# Minibinder design against an AMED_5909 family protein

The target is an AMED_5909 family protein from Pseudonocardiaceae.

Target sequence: MDERRPAAVWQDVQACQTLMQVHEALARLRPPKGADAARWVTYRRRSAAAYEQIADIDRGHHHEALYWAQRERTQANEIARHGVPKPGGSGAGQS

Starting binder sequence: SEDDPFDDLIYEALESGDPDEFLQEHRDEIRELLNDEQRAGFDAFLEYISGNNDLDYVGMSPEEVLKAKELAMAFWDFLEQVVERREQ

A model of the two together, with the target as the first chain:
């Protein structure tokens, strides 16, 4: 029964009123370097949902928010397919 | 009259399945409608996104990500002003 409260930061994303607030909240939620692919995919897909939501709230940035939602979705799909790129290292030749 | 072909190009880019490729394809035409400062911002935005569009977000710090998104927002704000001016 260890019910740690979910990070208040995801709750903050759902409460955002502007695109810039979403950008800032997502930056705080960004996984640390070295996080595995599943964590990055989850982060990117939740980010896409946040941008889709804000597009209907911050109407002055409607088209831009939808652009970022699509871009986050594309990034999530690339990570799911190819894994997370390793800093300074090459993934080629692993067998 | 809304005879400005730039507005049509911008709406097509926003609705395309690959807006980055569309903006790159019409880069010279878009640049012709920008002043020198706006041109520099547009070029930097396209190069940043094209050069970092794959997985650089994974390796970037939160501050670098926010800066990239602030650059993108400034460019998108400019495009939105052009579209709104056409509608008037």
């Amino acid at each position: 029964m260890d019910e740690r409260r979910p990070a208040a930061v995801w709750q903050d994303v759902q409460a955002c009123q502007t695109l810039m607030q979403v950008h800032e909240a997502l930056a705080r939620l960004r996984p640390p370097k070295g996080a595995d692919a599943a964590r990055w995919v989850t982060y990117r897909r939740r980010s896409a949902a946040a941008y889709e939501q804000i597009a209907d709230i911050d109407r002055g940035h409607h088209h831009e928010a939808l652009y970022w939602a699509q871009r986050e979705r594309t990034q999530a799909n690339e990570i799911a397919r190819h894994g997370v790129p390793k800093p300074g290292g090459s993934g080629a030749g692993q067998s | 009259s809304e005879d400005d072909p730039f507005d049509d190009l911008i709406y097509e880019a926003l609705e395309s399945g690959d807006p980055d490729e569309f903006l790159q394809e019409h880069r010279d035409e878009i640049r012709e409608l920008l002043n020198d400062e706006q041109r520099a911002g547009f070029d930097a935005f396209l190069e940043y996104i094209s050069g970092n569009n794959d997985l650089d977000y994974v390796g970037m710090s939160p501050e670098e990500v926010l800066k990239a998104k602030e650059l993108a927002m400034a460019f998108w704000d400019f495009l939105e002003q052009v579209v709104e001016r056409r509608e008037q």

All complexes described here were modeled, and the binding outcomes are predictions drawn from those models, not measurements.

1. D56→R was predicted to weaken binding. Binder loop residue D56 only grazed target R30, and the arginine brushed target R30, R44 and Q75 without a firm contact. Placing a positive charge near target arginines was probably unfavorable.

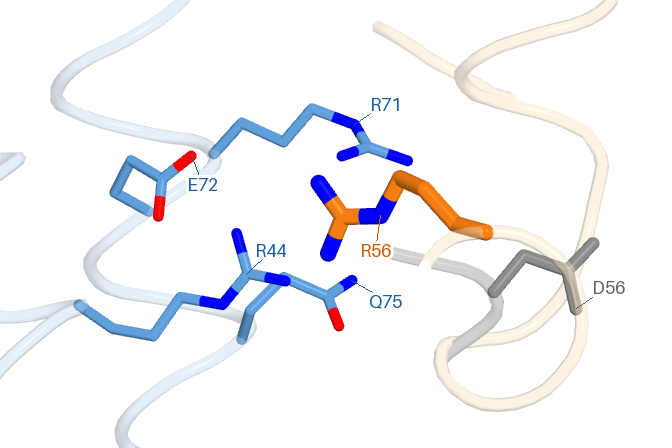
D56→R near target R44, R71, E72 and Q75, with the old side chain in gray, the new one in orange and target residues in blue. These views use one predicted model apiece and draw its polar contacts as dashes; the text counts only contacts that most of the models share.

2. K69→T sharply decreased predicted affinity. From binder helix 4, K69 had rested against target H23 and W68 and hydrogen-bonded to target Y51. The variant could not be placed reliably, but threonine is likely too short to supply that packing and reach Y51.

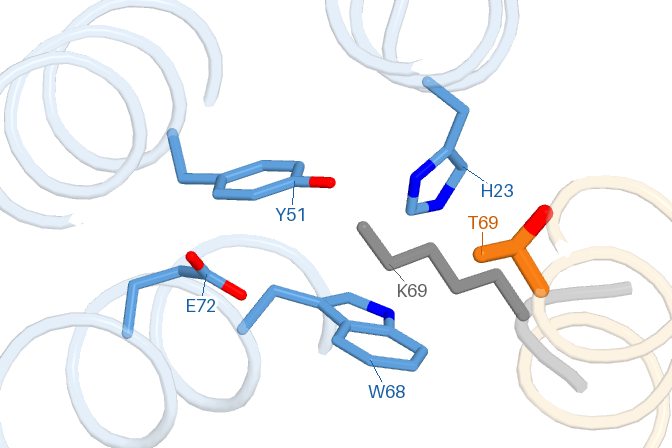
K69→T with target H23, Y51, W68 and E72.

3. V58→I/E80→R underperformed in silico. Binder loop residue V58 had no stable contact, whereas isoleucine reached target W40, V84 and P85. On binder helix 4, E80 had lightly touched target G60 and H63, and arginine grazed only G60. The charge reversal may have outweighed the added packing, though the edits were not separated.

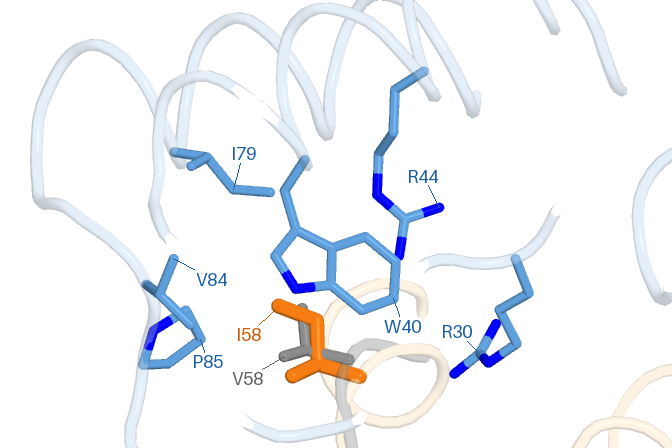
V58→I with target R30, W40, R44, I79, V84 and P85.

4. L66→Q was predicted to bind far worse. Binder L66, on helix 4, had lain against H23, E24 and A27 of a target helix. No dependable pose emerged with glutamine, whose polar amide may be a poor substitute for leucine's nonpolar surface.

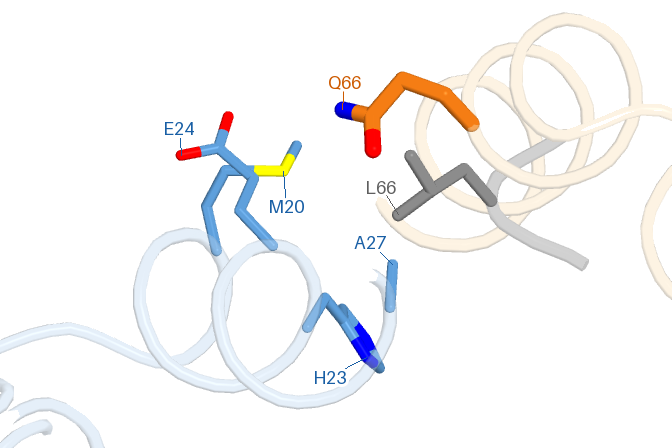
L66→Q with target M20, H23, E24 and A27.

5. With L66→A, predicted affinity fell steeply and the pose was again uncertain. Alanine is nonpolar but has little bulk to press against target H23, E24 and A27, suggesting that size matters here too.

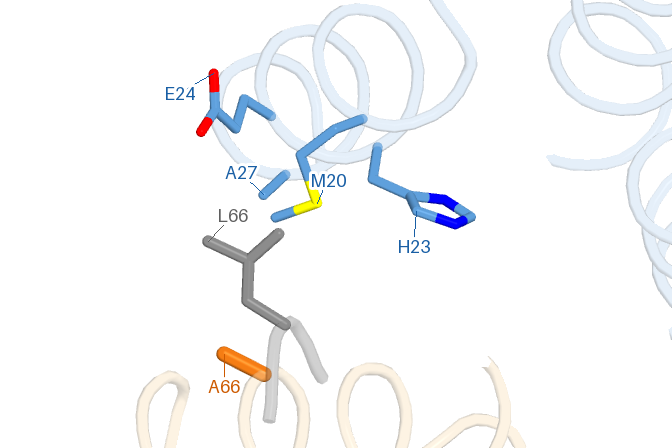
L66→A laid onto the earlier design's pose, with target M20, H23, E24 and A27.

6. L55→M/L66→H greatly underperformed in silico. Binder L55 had provided a loop contact with target P85, and the model could not confidently position the variant. Losing binder L66 could suffice, given designs 4 and 5, so the methionine's effect remained unknown.

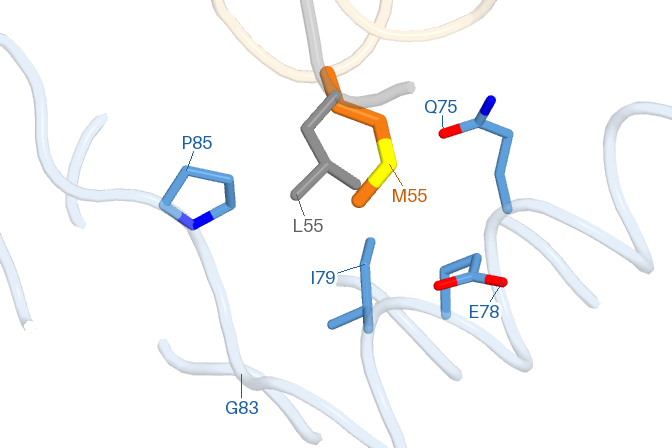
L55→M laid onto the earlier design's pose, with target Q75, E78, I79 and P85.

7. V58→E increased predicted affinity and was carried forward in the best design so far. Where valine had no lasting partner, glutamate lay against target P87. Nearby, binder D56 gained a backbone hydrogen bond with target R30, and binder Y57 settled against target W40 and I79. The benefit may have come from a better-seated loop, with an acid suiting this basic region of the target.

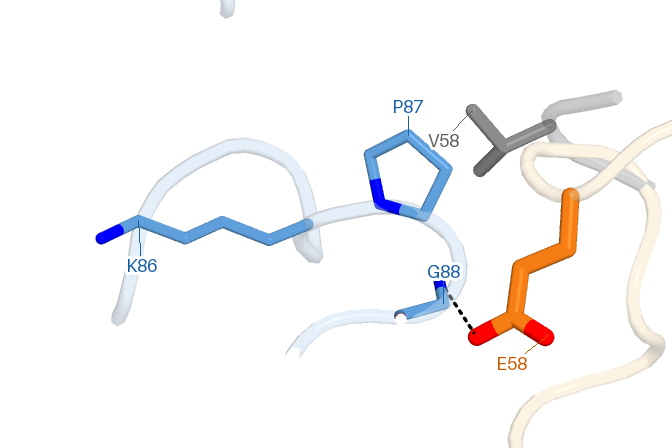
V58→E with target K86, P87 and G88, the old binder laid onto the new pose.

8. G17→F/K69→Y was predicted to weaken binding severely. Binder loop position 17 only skimmed target Q70 with either residue. Tyrosine at binder position 69 kept the packing with target H23 and W68 but not the hydrogen bond to Y51. The pose shifted, and binder D56 lost its salt bridge and backbone hydrogen bond with target R30. This fitted a need for lysine's flexible reach, although F17 may have contributed.

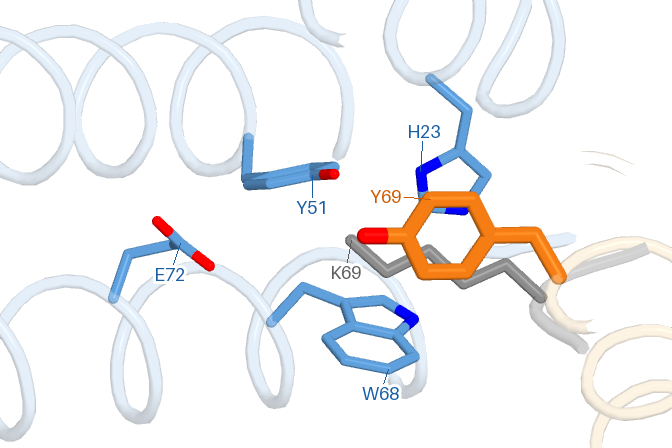
K69→Y with target H23, Y51, W68 and E72.

9. Predicted affinity dropped heavily with Y57→E/W76→M, and no reliable pose was found. Binder Y57 had covered target W40, R44, I79, V84 and P85, hydrogen-bonding to R44 and Q75. Binder W76, on helix 4, had lain against target H63, E64 and Y67. Both aromatic side chains went at once, so this design could not apportion the loss.

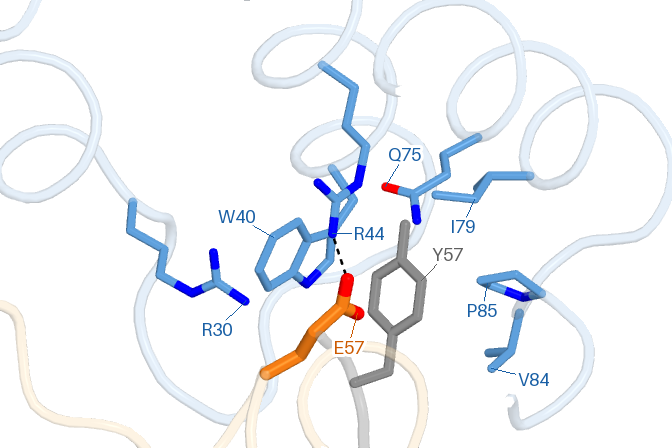
Y57→E with target W40, R44, Q75, I79, V84 and P85.

10. E58→D was predicted to bind worse than the best design so far. The shorter acid contacted target K33 instead of P87. Because the charge was unchanged, side-chain length or loop geometry probably mattered.

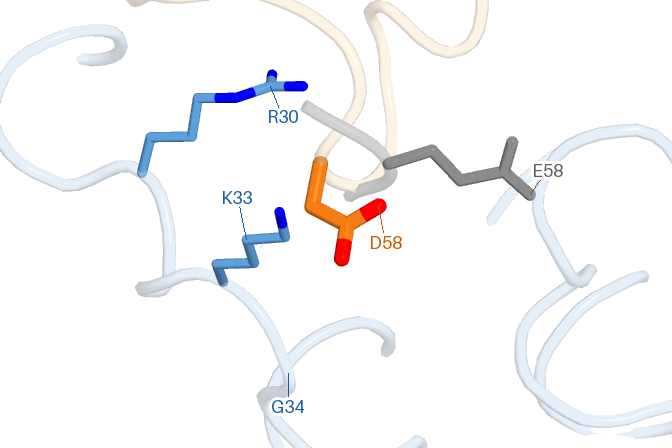
E58→D with target R30, K33 and G34, the old binder laid onto the new pose.

11. W76→F caused a large decrease in predicted affinity. Phenylalanine still met target E64 and Y67 but no longer H63, and binder E80 lost its hydrogen bond to the backbone of target H62. Tryptophan's larger ring system appeared necessary to span this patch and seat the neighboring part of helix 4.

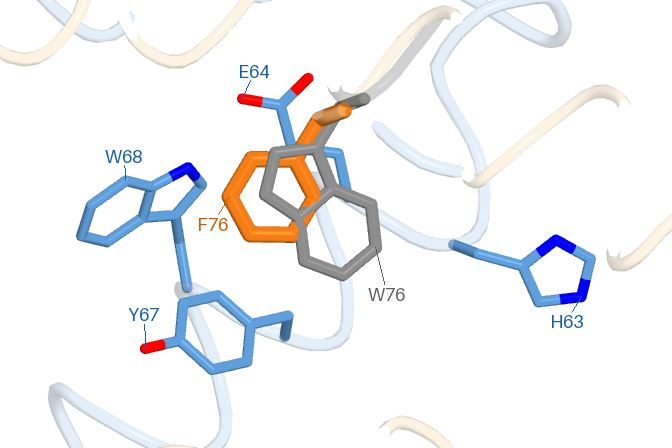
W76→F with target H63, E64, Y67 and W68.

12. E80→Q fell far short of the best design so far in silico. In that design, binder E80 nestled against target G60 through H63, hydrogen-bonding to the backbone of H62, H63 and E64 and to the H63 side chain. Glutamine merely brushed the region. A charged carboxylate likely accepts these hydrogen bonds better than a neutral amide.

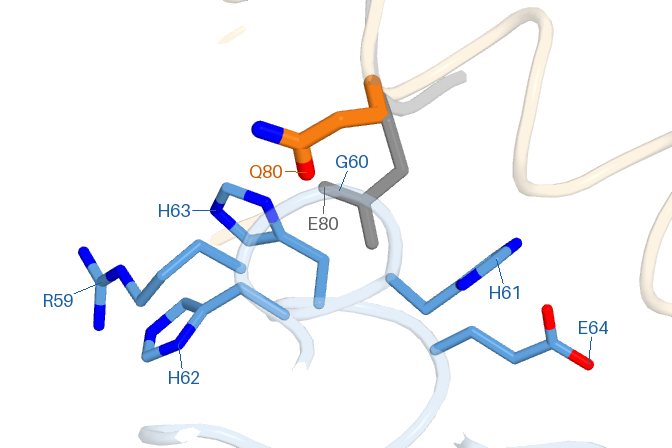
E80→Q with target R59, G60, H61, H62, H63 and E64.

13. M60→Y/W76→Y was predicted to bind much worse. Binder loop residue M60 had grazed target R30, and its replacement found no steady partner. Binder Y76 retained only target E64, while binder E80 again lost its bond to the target H62 backbone. The resemblance to design 11 pointed toward the missing tryptophan, without clearing M60→Y.

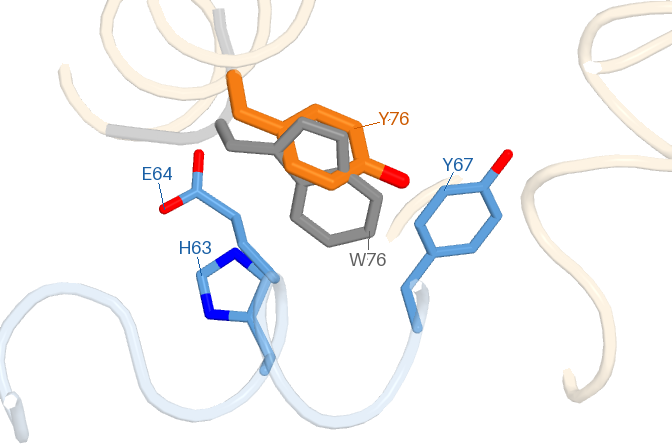
W76→Y with target H63, E64 and Y67.

14. F45→Y/L66→M markedly decreased predicted affinity. On binder helix 3, F45 had packed against target Y67 and W68, and tyrosine traded this for a hydrogen bond to Y67. Neighboring binder Y48 and I49 lost their packing with target W68 and R71, respectively. Binder M66 kept target H23 and E24 but touched A27 in place of M20. Disturbed helix 3 packing was a plausible cause, though neither edit was tested alone.

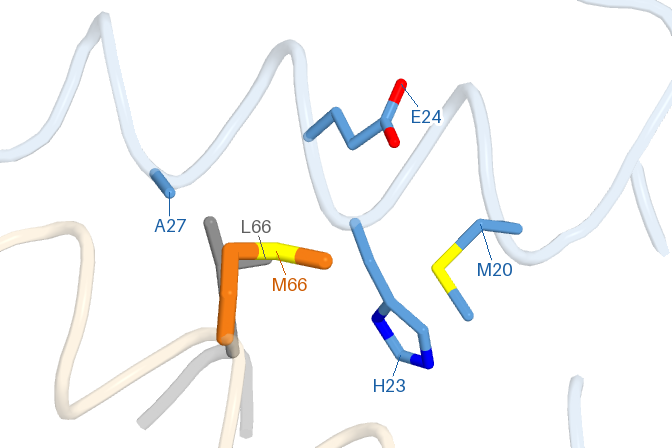
L66→M with target M20, H23, E24 and A27.

15. L66→I was predicted to weaken binding. Isoleucine touched target E24 and A27 but gave up M20 and H23. Farther along the helix, binder V83 lost target H63, and binder E80 lost its bond to the target H62 backbone. Since isoleucine matches leucine in size and nonpolar character, shape seemed to matter as well.

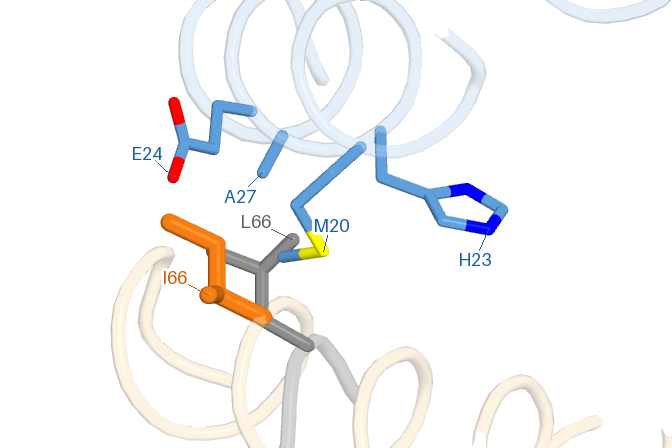
L66→I with target M20, H23, E24 and A27.

16. E58→Q/M73→L underperformed by a wide margin in silico. Binder Q58 still met target P87 but carried no charge. On binder helix 4, M73 had contacted target L19, M20 and H61; leucine exchanged M20 for E64, adding a backbone hydrogen bond there. Binder D20 lost its packing with target Y67, and binder E80 its bond to the target H62 backbone. Either the lost charge or the branched replacement could have been responsible.

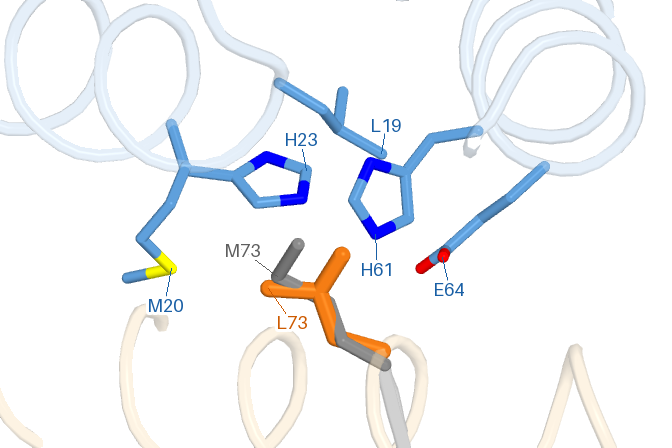
M73→L with target L19, M20, H23, H61 and E64.

17. Y57→E/P62→N was predicted to strengthen binding, and both edits were kept. Binder P62, on helix 4, had rested on target A27 and R30, whereas asparagine hydrogen-bonded to R30. Binder E57 gave up tyrosine's broad contacts and only grazed target K33, and binder E58 left target P87. The new hydrogen bond and extra negative charge may have helped, but the contacts do not fully explain the gain, and neither edit was isolated. In hindsight, W76→M became the likelier problem in design 9.

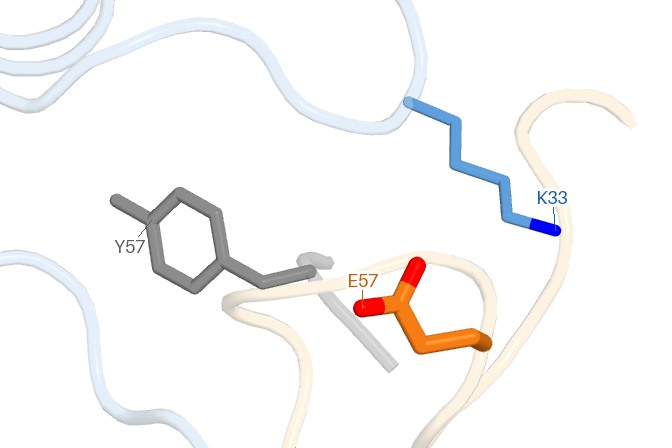
Y57→E with target K33, the old binder laid onto the new pose.

Design 17 was the best overall, carrying Y57→E/V58→E/P62→N. It was predicted to bind far better than the starting design, with a confidently modeled interface.

Final binder sequence: SEDDPFDDLIYEALESGDPDEFLQEHRDEIRELLNDEQRAGFDAFLEYISGNNDLDEEGMSNEEVLKAKELAMAFWDFLEQVVERREQ

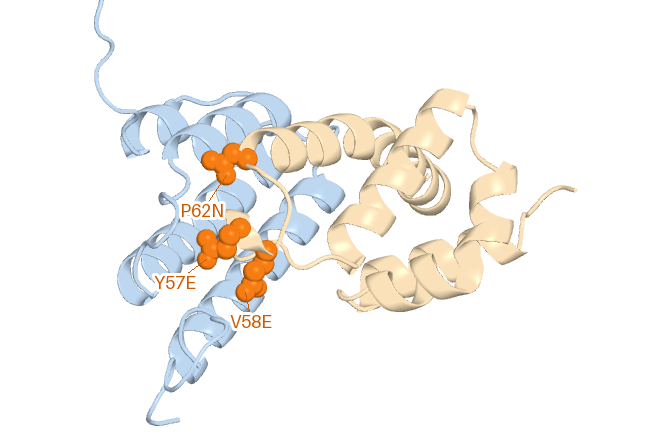
The final complex, with the target in pale blue, the binder in pale orange and side chains that differ from the start as orange spheres.

The predictions favor keeping the contact face of binder helix 4 intact. That means leucine at 66 against target H23, E24 and A27, a long lysine at 69 reaching target Y51, tryptophan at 76 across target H63, E64 and Y67, and glutamate at 80 beside target H63. Binder M73, against target L19 and M20, and binder F45, against target Y67 and W68, also look worth keeping, though they were changed only alongside other edits. Binder Y48 and I49 add packing around target W68 and R71, and binder D20 hydrogen-bonds to target Y67 and forms a salt bridge with R71.

Near the target's basic residues, the models favor an acidic binder loop and a polar partner for target R30: D56, glutamate at 58, and E57 together with N62. They disfavor arginine at binder position 56, shortening K69 or E58, neutralizing E80, and even conservative substitutes for L66 or W76.